Biochemist: The target is an SRPBCC family protein from Nisaea: MATVDMSVKLAAPAADVWAVVGDFLNIHQWHPAVDRIEAIGAGGIRRVHSGNGGPVFDEVQLERDDEGRRMRYAIVGKPFPMENYSAWMSVEDSDGGSIVRWHSAFAPDEGAEEKAAGIVKFIYKSGFDALLERFGAG

The starting nanobody, numbered sequentially along its chain, is: EVQLVESGGGLVQPGGSLTLSCAASGSTSSIDYTAWYRQAPGKKRELVAGINTAGLTIYMDSVKGRFTISRDNAKNSVYLQMNSLRAEDTAVYYCAADRETGPYPLYWGQGTLVTVSS

Computed backbone of the complex, before any changes:
Amino acid sequence: MATVDMSVKLAAPAADVWAVVGDFLNIHQWHPAVDRIEAIGAGGIRRVHSGNGGPVFDEVQLERDDEGRRMRYAIVGKPFPMENYSAWMSVEDSDGGSIVRWHSAFAPDEGAEEKAAGIVKFIYKSGFDALLERFGAG
Amino acid sequence: EVQLVESGGGLVQPGGSLTLSCAASGSTSSIDYTAWYRQAPGKKRELVAGINTAGLTIYMDSVKGRFTISRDNAKNSVYLQMNSLRAEDTAVYYCAADRETGPYPLYWGQGTLVTVSS
């Protein structure tokens, strides 16, 4: 079982950031790796159409806590060389700005440990770059 | 430490092409993500495209289909092929590099000017 745990400090308050990243069906509006989504199952599942030649795949929202500004989701199927990907994202107030945390656990395919982690890290880094551009560094 | 040097900027007509280069020197094993940014006069600096050492790429919507980022690991270089250039692509272009897990670029180049004008 492998994990990726990344965070970024932003200048905007947690409530403003959560209004963007906490909306499960809004990821295409802020994450540059996502071209569009389709809402499925009354919005509990998002079908992600990746940009840049990436896959089409589904993600299911497992938990949402608006008061705690935390959500959990998992990948359905196998778009990447890994199994059992689940992740959570949270936003916390910090010194007038905020911290976004993005954490995942997954089982890389045998011999694909570096590639699987590299895909997840790149997705998180690209998203954080976009958030830094939108909200400013904290 | 790492130094980044951009080159290849210049004056080009609308519809033209340019290739920008970003050559890295120094402790290059300390970086695994490189991106191009641009800053037009009077505007904030914006991300254009990024690439990691495994060759995964990202492009902002304004440049998708027109720009291609690539790398040559043997030369420690990253390139930006810019096609179908438009007046709104006029900017100083910077390369920036960091560790993929880092939230902020660690190193910046000095920039190279691209002017798209008839």
């Amino acid at each position: 079982m492998a994990t990726v745990d990344m965070s970024v400090k932003l200048a905007a308050p947690a409530a403003d950031v959560w209004a963007v990243v906490g909306d499960f069906l809004n990821i295409h509006q802020w994450h540059p790796a996502v071209d569009r989504i389709e809402a499925i199952g009354a919005g509990g599942i998002r079908r992600v159409h990746s940009g840049n030649g990436g896959p089409v795949f589904d993600e299911v929202q497992l938990e949402r806590d608006d008061e705690g500004r935390r959500m959990r989701y998992a990948i359905v199927g196998k778009p990447f060389p890994m199994e059992n990907y689940s992740a959570w994202m949270s936003v916390e107030d910090s010194d007038g700005g905020s911290i976004v945390r993005w954490h995942s656990a997954f089982a890389p395919d045998e011999g694909a440990e570096e590639k699987a982690a590299g895909i997840v890290k790149f997705i998180y880094k690209s998203g954080f770059d976009a958030l830094l551009e939108r909200f400013g560094a904290g | 430490e790492v130094q980044l040097v951009e080159s290849g900027g210049g004056l080009v007509q609308p519809g033209g092409s340019l290739t920008l280069s970003c050559a890295a020197s120094g402790s290059t094993s300390s970086i695994d993500y490189t991106a191009w940014y641009r800053q037009a006069p009077g505007k904030k600096r914006e991300l254009v495209a990024g690439i990691n050492t495994a060759g995964l790429t990202i492009y902002m919507d304004s440049v998708k289909g027109r720009f291609t980022i690539s790398r040559d690991n043997a030369k420690n270089s990253v390139y930006l092929q810019m096609n179908s250039l438009r007046a709104e692509d006029t900017a100083v272009y910077y390369c920036a590099a960091d560790r993929e897990t880092g939230p902020y670029p660690l190193y910046w180049g000095q920039g190279t000017l691209v002017t798209v004008s008839s």

Structural biologist: Every structure and binding effect we discuss is computed, not measured.

Biochemist: What does E100D/Y104H, in the binder's CDR3, do?

Structural biologist: It is predicted to destabilize the complex greatly. Binder E100 lies against target K121, F122 and K125, while binder Y104 hydrogen-bonds to the target's K9 backbone and touches L132 and A137. Both side chains shrink and may fall short, but the variant has no reliable pose to inspect.

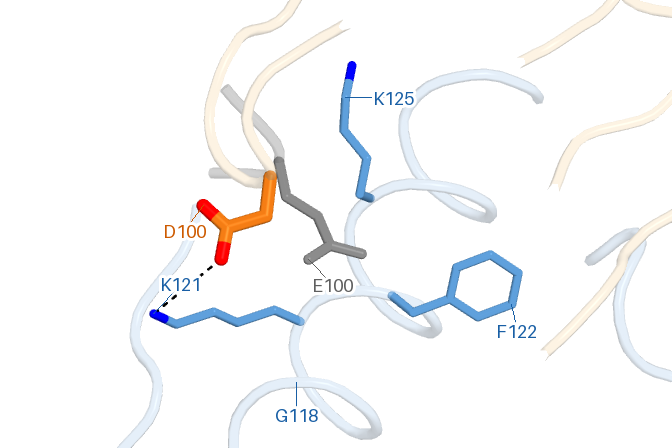
E100D beside target K121, F122 and K125, with the old side chain gray, the new one orange and target residues blue. These views use one predicted model apiece and draw its polar contacts as dashes; the text goes by what most predictions agree on, which may be fewer bonds.

Biochemist: And N52V/L56T in CDR2?

Structural biologist: That is a far poorer predicted binder. Both original residues rest on target F122, and L56 also meets target I119. The model cannot place the variant confidently, so lost cover over this hydrophobic patch is only an inference.

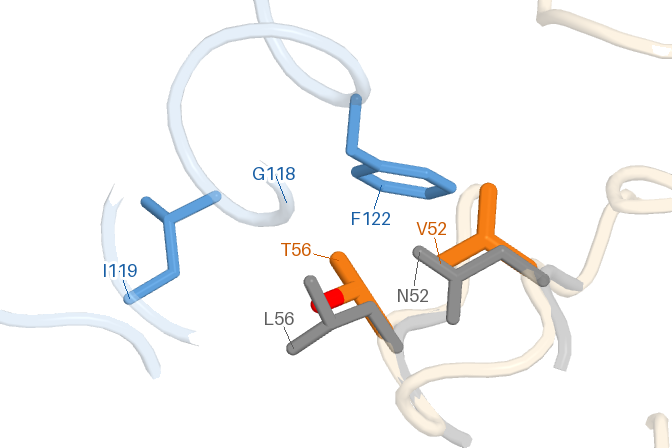
N52V/L56T laid onto the incumbent's pose, near target G118, I119 and F122.

Biochemist: What about Y104F?

Structural biologist: It is predicted to bind more weakly. Phenylalanine keeps the ring but lacks the hydroxyl, presumably forfeiting the hydrogen bond to target K9, though its placement is uncertain.

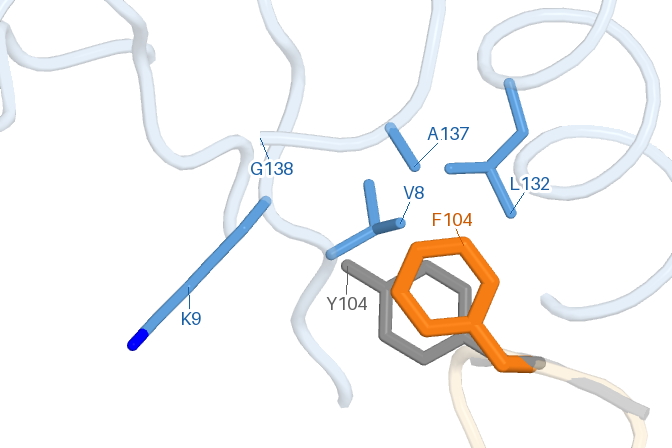
Y104F with target V8, K9, L132 and A137.

Biochemist: Next door, how does P103E fare?

Structural biologist: It is much less likely to bind, by the model. The proline sits against target V8. No dependable pose emerges, but a flexible, charged glutamate could spoil both that nonpolar contact and the loop's shape.

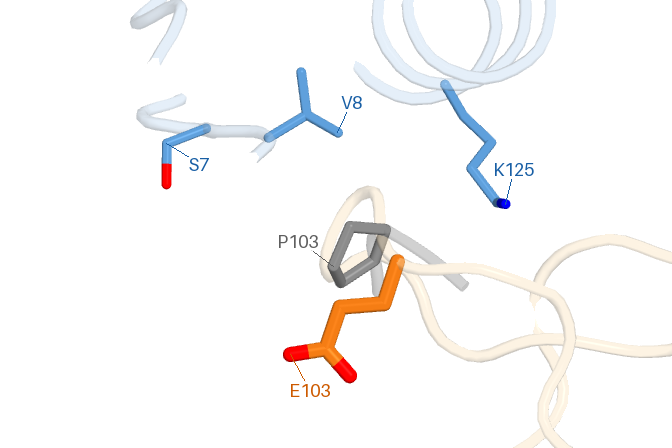
P103E with target S7, V8 and K125.

Biochemist: And E100D by itself?

Structural biologist: It is predicted to be deleterious, though less so than with Y104H. The charge is unchanged, which suggests that glutamate's reach toward target K121, F122 and K125 matters. Where the aspartate sits is unresolved.

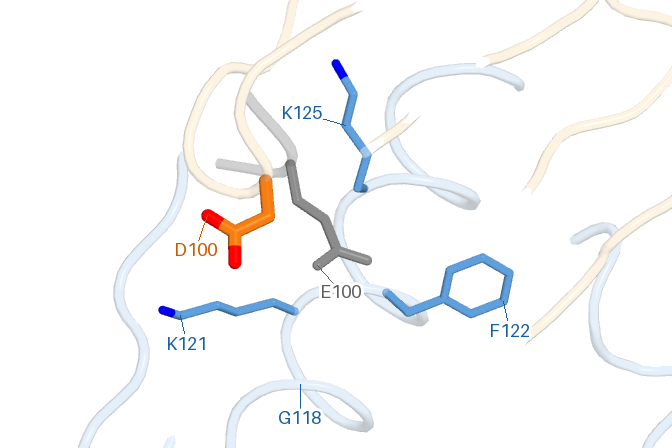
E100D with target G118, K121, F122 and K125.

Biochemist: What happens with a larger ring, Y104W?

Structural biologist: Predicted binding is much weaker, with no trustworthy pose. Tryptophan lacks the hydroxyl too, and its bulk may fit badly where tyrosine meets target L132 and A137.

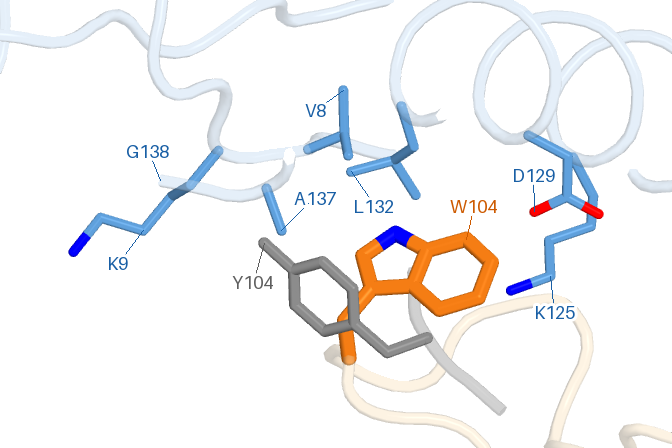
Y104W among target V8, K9, L132 and A137.

Biochemist: How about Y33L/P103R, spanning CDR1 and CDR3?

Structural biologist: The pair is predicted to destabilize the complex severely. Binder Y33 leans on target F122 and K125 and hydrogen-bonds to D129. Leucine cannot make that bond, and arginine brings charge near target V8. Without a credible pose, either could be responsible.

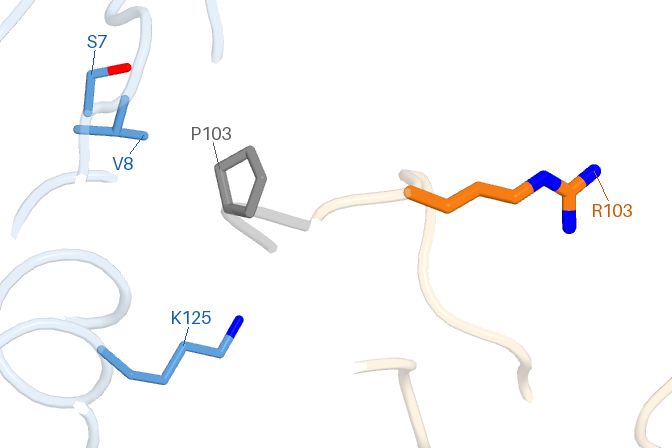
P103R laid onto the incumbent's pose, near target S7, V8 and K125.

Biochemist: And G50Y/T101V, in CDR2 and CDR3?

Structural biologist: By the model, it is far less likely to bind. Binder G50 just grazes target F122, and binder T101 contacts target K121. Tyrosine may crowd the interface and valine removes a hydroxyl, but the structure is too uncertain to separate these effects. The starting design is still the incumbent.

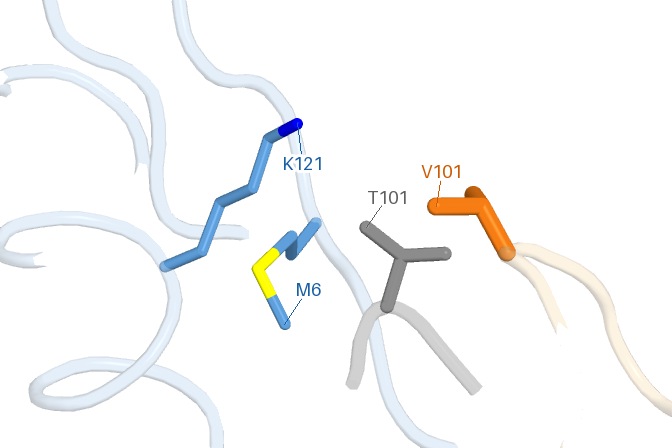
T101V laid onto the incumbent's pose, near target M6 and K121.

Biochemist: What does I58F/Y104F give?

Structural biologist: It is predicted to bind more tightly and becomes the incumbent. In CDR2, F58 keeps isoleucine's contacts with target P32, A33 and F122 and adds S126. Binder F104 loses the bond to target K9 and only brushes K125 and A137, while binder Y33 and L47 gain packing against target D129. Since Y104F alone is unfavorable, the gain points to I58F, whose ring probably fills this largely nonpolar patch better.

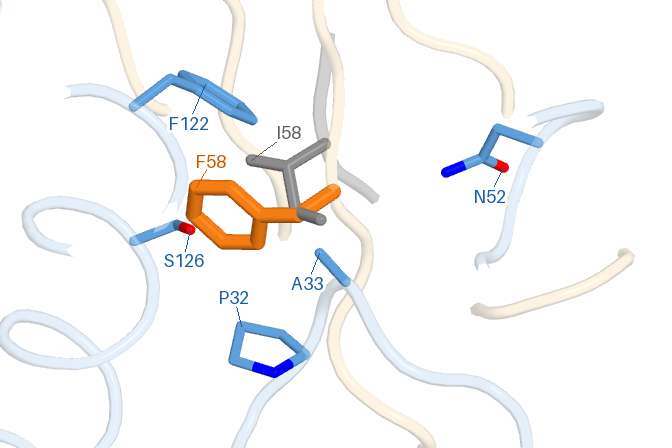
I58F with target P32, A33, F122 and S126.

Biochemist: On that background, what about Y33A?

Structural biologist: It is predicted to be strongly deleterious, and no convincing pose remains. Alanine lacks both the ring that lies against target F122 and K125 and the hydroxyl that bonds to D129, a likely double loss.

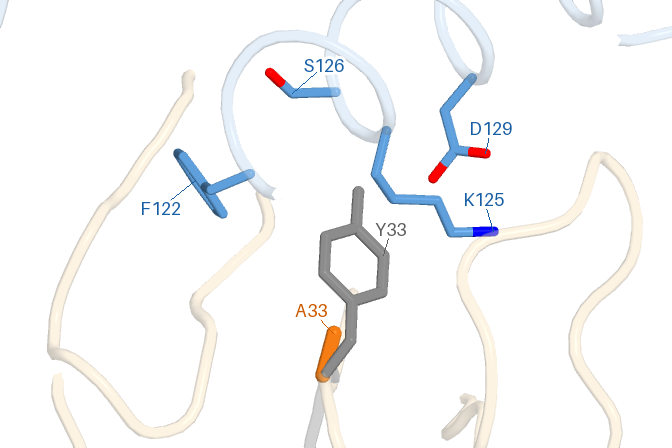
Y33A laid onto the incumbent's pose, near target F122, K125 and D129.

Biochemist: And A54F in CDR2?

Structural biologist: It is predicted to stabilize the complex greatly and is carried forward. Alanine makes no lasting contact, whereas phenylalanine reaches target E114, K115 and G118. Glycine leaves a helix surface exposed, so the ring plausibly settles there, flanked by the aliphatic parts of the charged side chains.

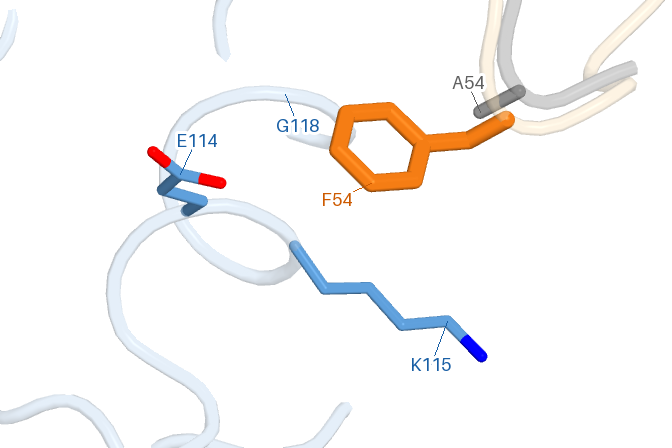
A54F with target E114, K115 and G118.

Biochemist: How does Y33W/I51L compare?

Structural biologist: It is a poorer predicted binder. W33 retains target F122, K125 and the hydrogen bond to D129, but packs against S126 instead of D129. In CDR2, position 51 loses its faint touch on target F122. Binder E100 shifts from target F122 to K125, and binder K64 gains a bond to the target's P32 backbone. These mixed changes do not clearly explain the decline.

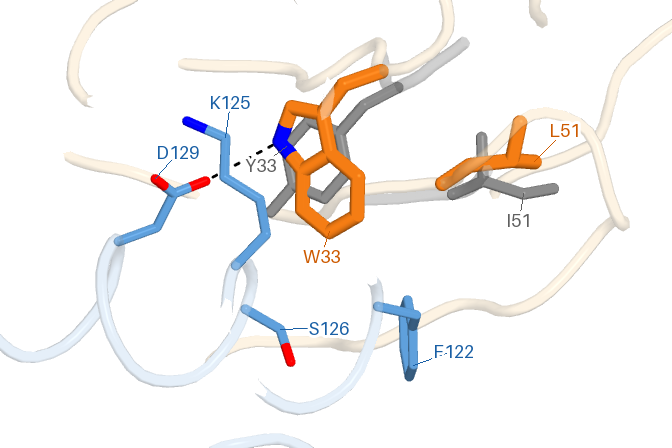
Y33W/I51L with target F122, K125, S126 and D129.

Biochemist: What about P105T in CDR3?

Structural biologist: The replacement is predicted to be beneficial, giving a new incumbent. Neither residue steadily touches the target, so the effect is probably indirect, perhaps through a freer loop backbone. Binder D32 gains a salt bridge to target K125, binder Y33 meets target S126, and framework Y37 bonds to the target's D129 backbone. Meanwhile binder F58, M60 and E100 lose target A33, P32 and K121, respectively.

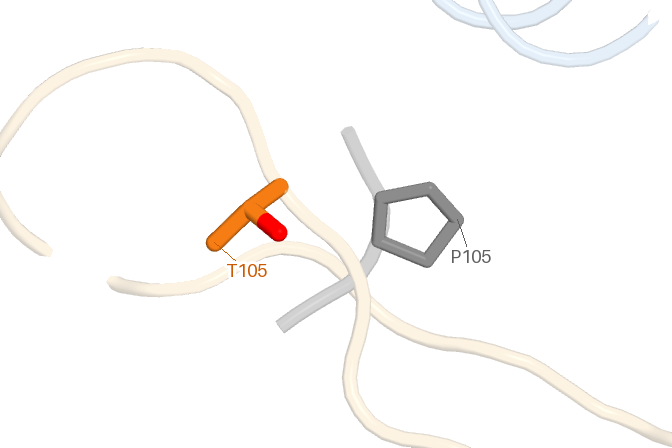
P105T, with the previous binder laid onto the new pose and no target residue close enough to draw.

Biochemist: And L56M?

Structural biologist: It is predicted to be neutral, so leucine stays. Methionine covers the same target residues, I119 and F122, as one might expect of a similarly sized hydrophobic side chain.

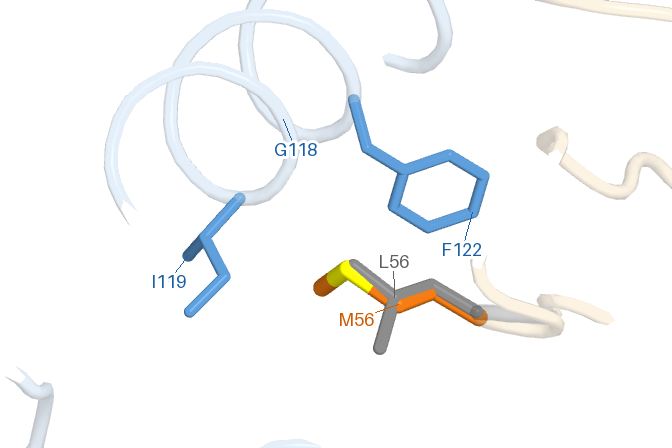
L56M with target G118, I119 and F122.

Biochemist: What comes of F54I/L106G?

Structural biologist: The variant is predicted to bind far more weakly. I54 keeps target K115 and G118 but misses E114, and glycine in CDR3 gives up leucine's contact with target L132. The binder also loses the D32 salt bridge and Y37's hydrogen bonds to target D129, and contacts gained by its M60 and E100 apparently do not compensate. Neither replacement can be singled out.

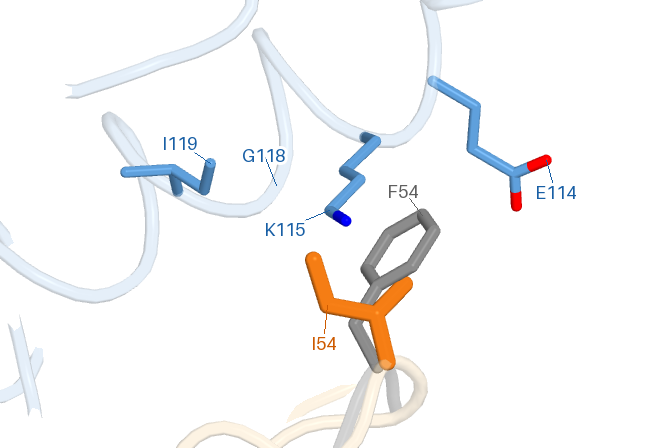
F54I with target E114, K115, G118 and I119.

Biochemist: How about I51V?

Structural biologist: Predicted binding is essentially unchanged, and the incumbent stays. Both side chains merely skim target F122, so the missing carbon probably matters little.

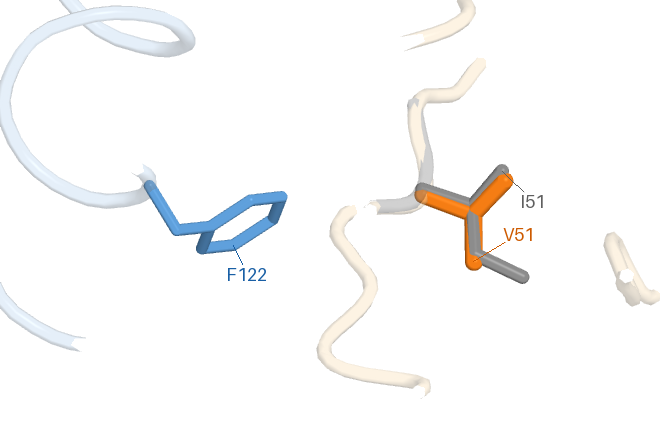
I51V beside target F122.

Biochemist: And F54R?

Structural biologist: It is much less likely to bind, by the model, which finds no secure pose. Arginine could in principle pair with target E114, but it may be repelled by K115 and replace the ring poorly over G118.

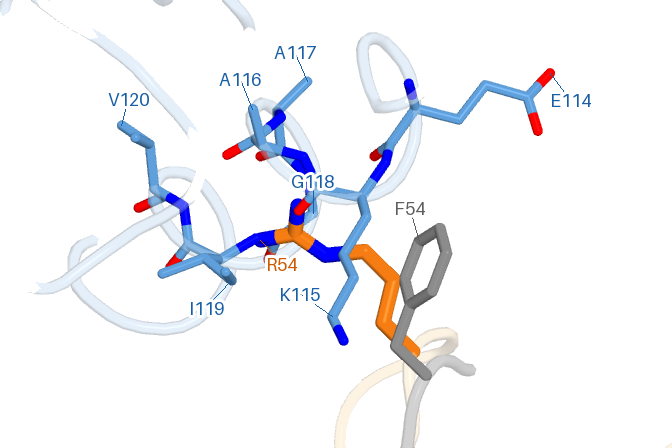
F54R laid onto the incumbent's pose, near target E114, K115 and G118.

Biochemist: Which design ranks highest overall?

Structural biologist: The one carrying A54F/I58F/Y104F/P105T, a far better predicted binder than the start, with a confidently modelled interface: EVQLVESGGGLVQPGGSLTLSCAASGSTSSIDYTAWYRQAPGKKRELVAGINTFGLTFYMDSVKGRFTISRDNAKNSVYLQMNSLRAEDTAVYYCAADRETGPFTLYWGQGTLVTVSS

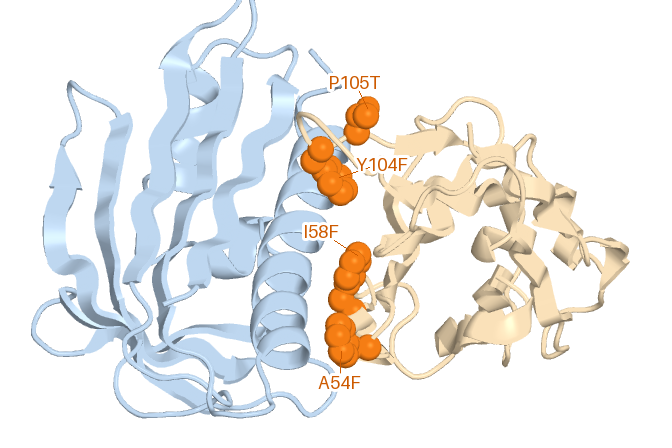
The whole final complex, with the target pale blue, the binder pale orange and side chains that differ from the start as orange spheres.

Biochemist: So what does this target want from a binder?

Structural biologist: The predictions favor hydrophobic cover around the target helix bearing G118, I119 and F122. The binder supplies it with phenylalanines at 54 and 58 and leucine or methionine at 56. They also favor tyrosine at 33, combining ring packing with a hydrogen bond to target D129. Around these, the binder's acidic D32 and D98 pair with target K125, while framework Y37, K44 and L47 engage target D129 and E133.

In CDR3, the predictions prefer glutamate to aspartate at 100, proline at 103 and threonine over proline at 105. Binder F104 ends up against target V8, F128 and L132, with a backbone bond to S7, but is never shown to beat tyrosine.

They disfavor alanine at binder position 33, arginine at 54, glutamate at 103 and tryptophan at 104. Shrinking binder L56 or L106, or enlarging G50, also looks risky, though that evidence comes only from paired replacements.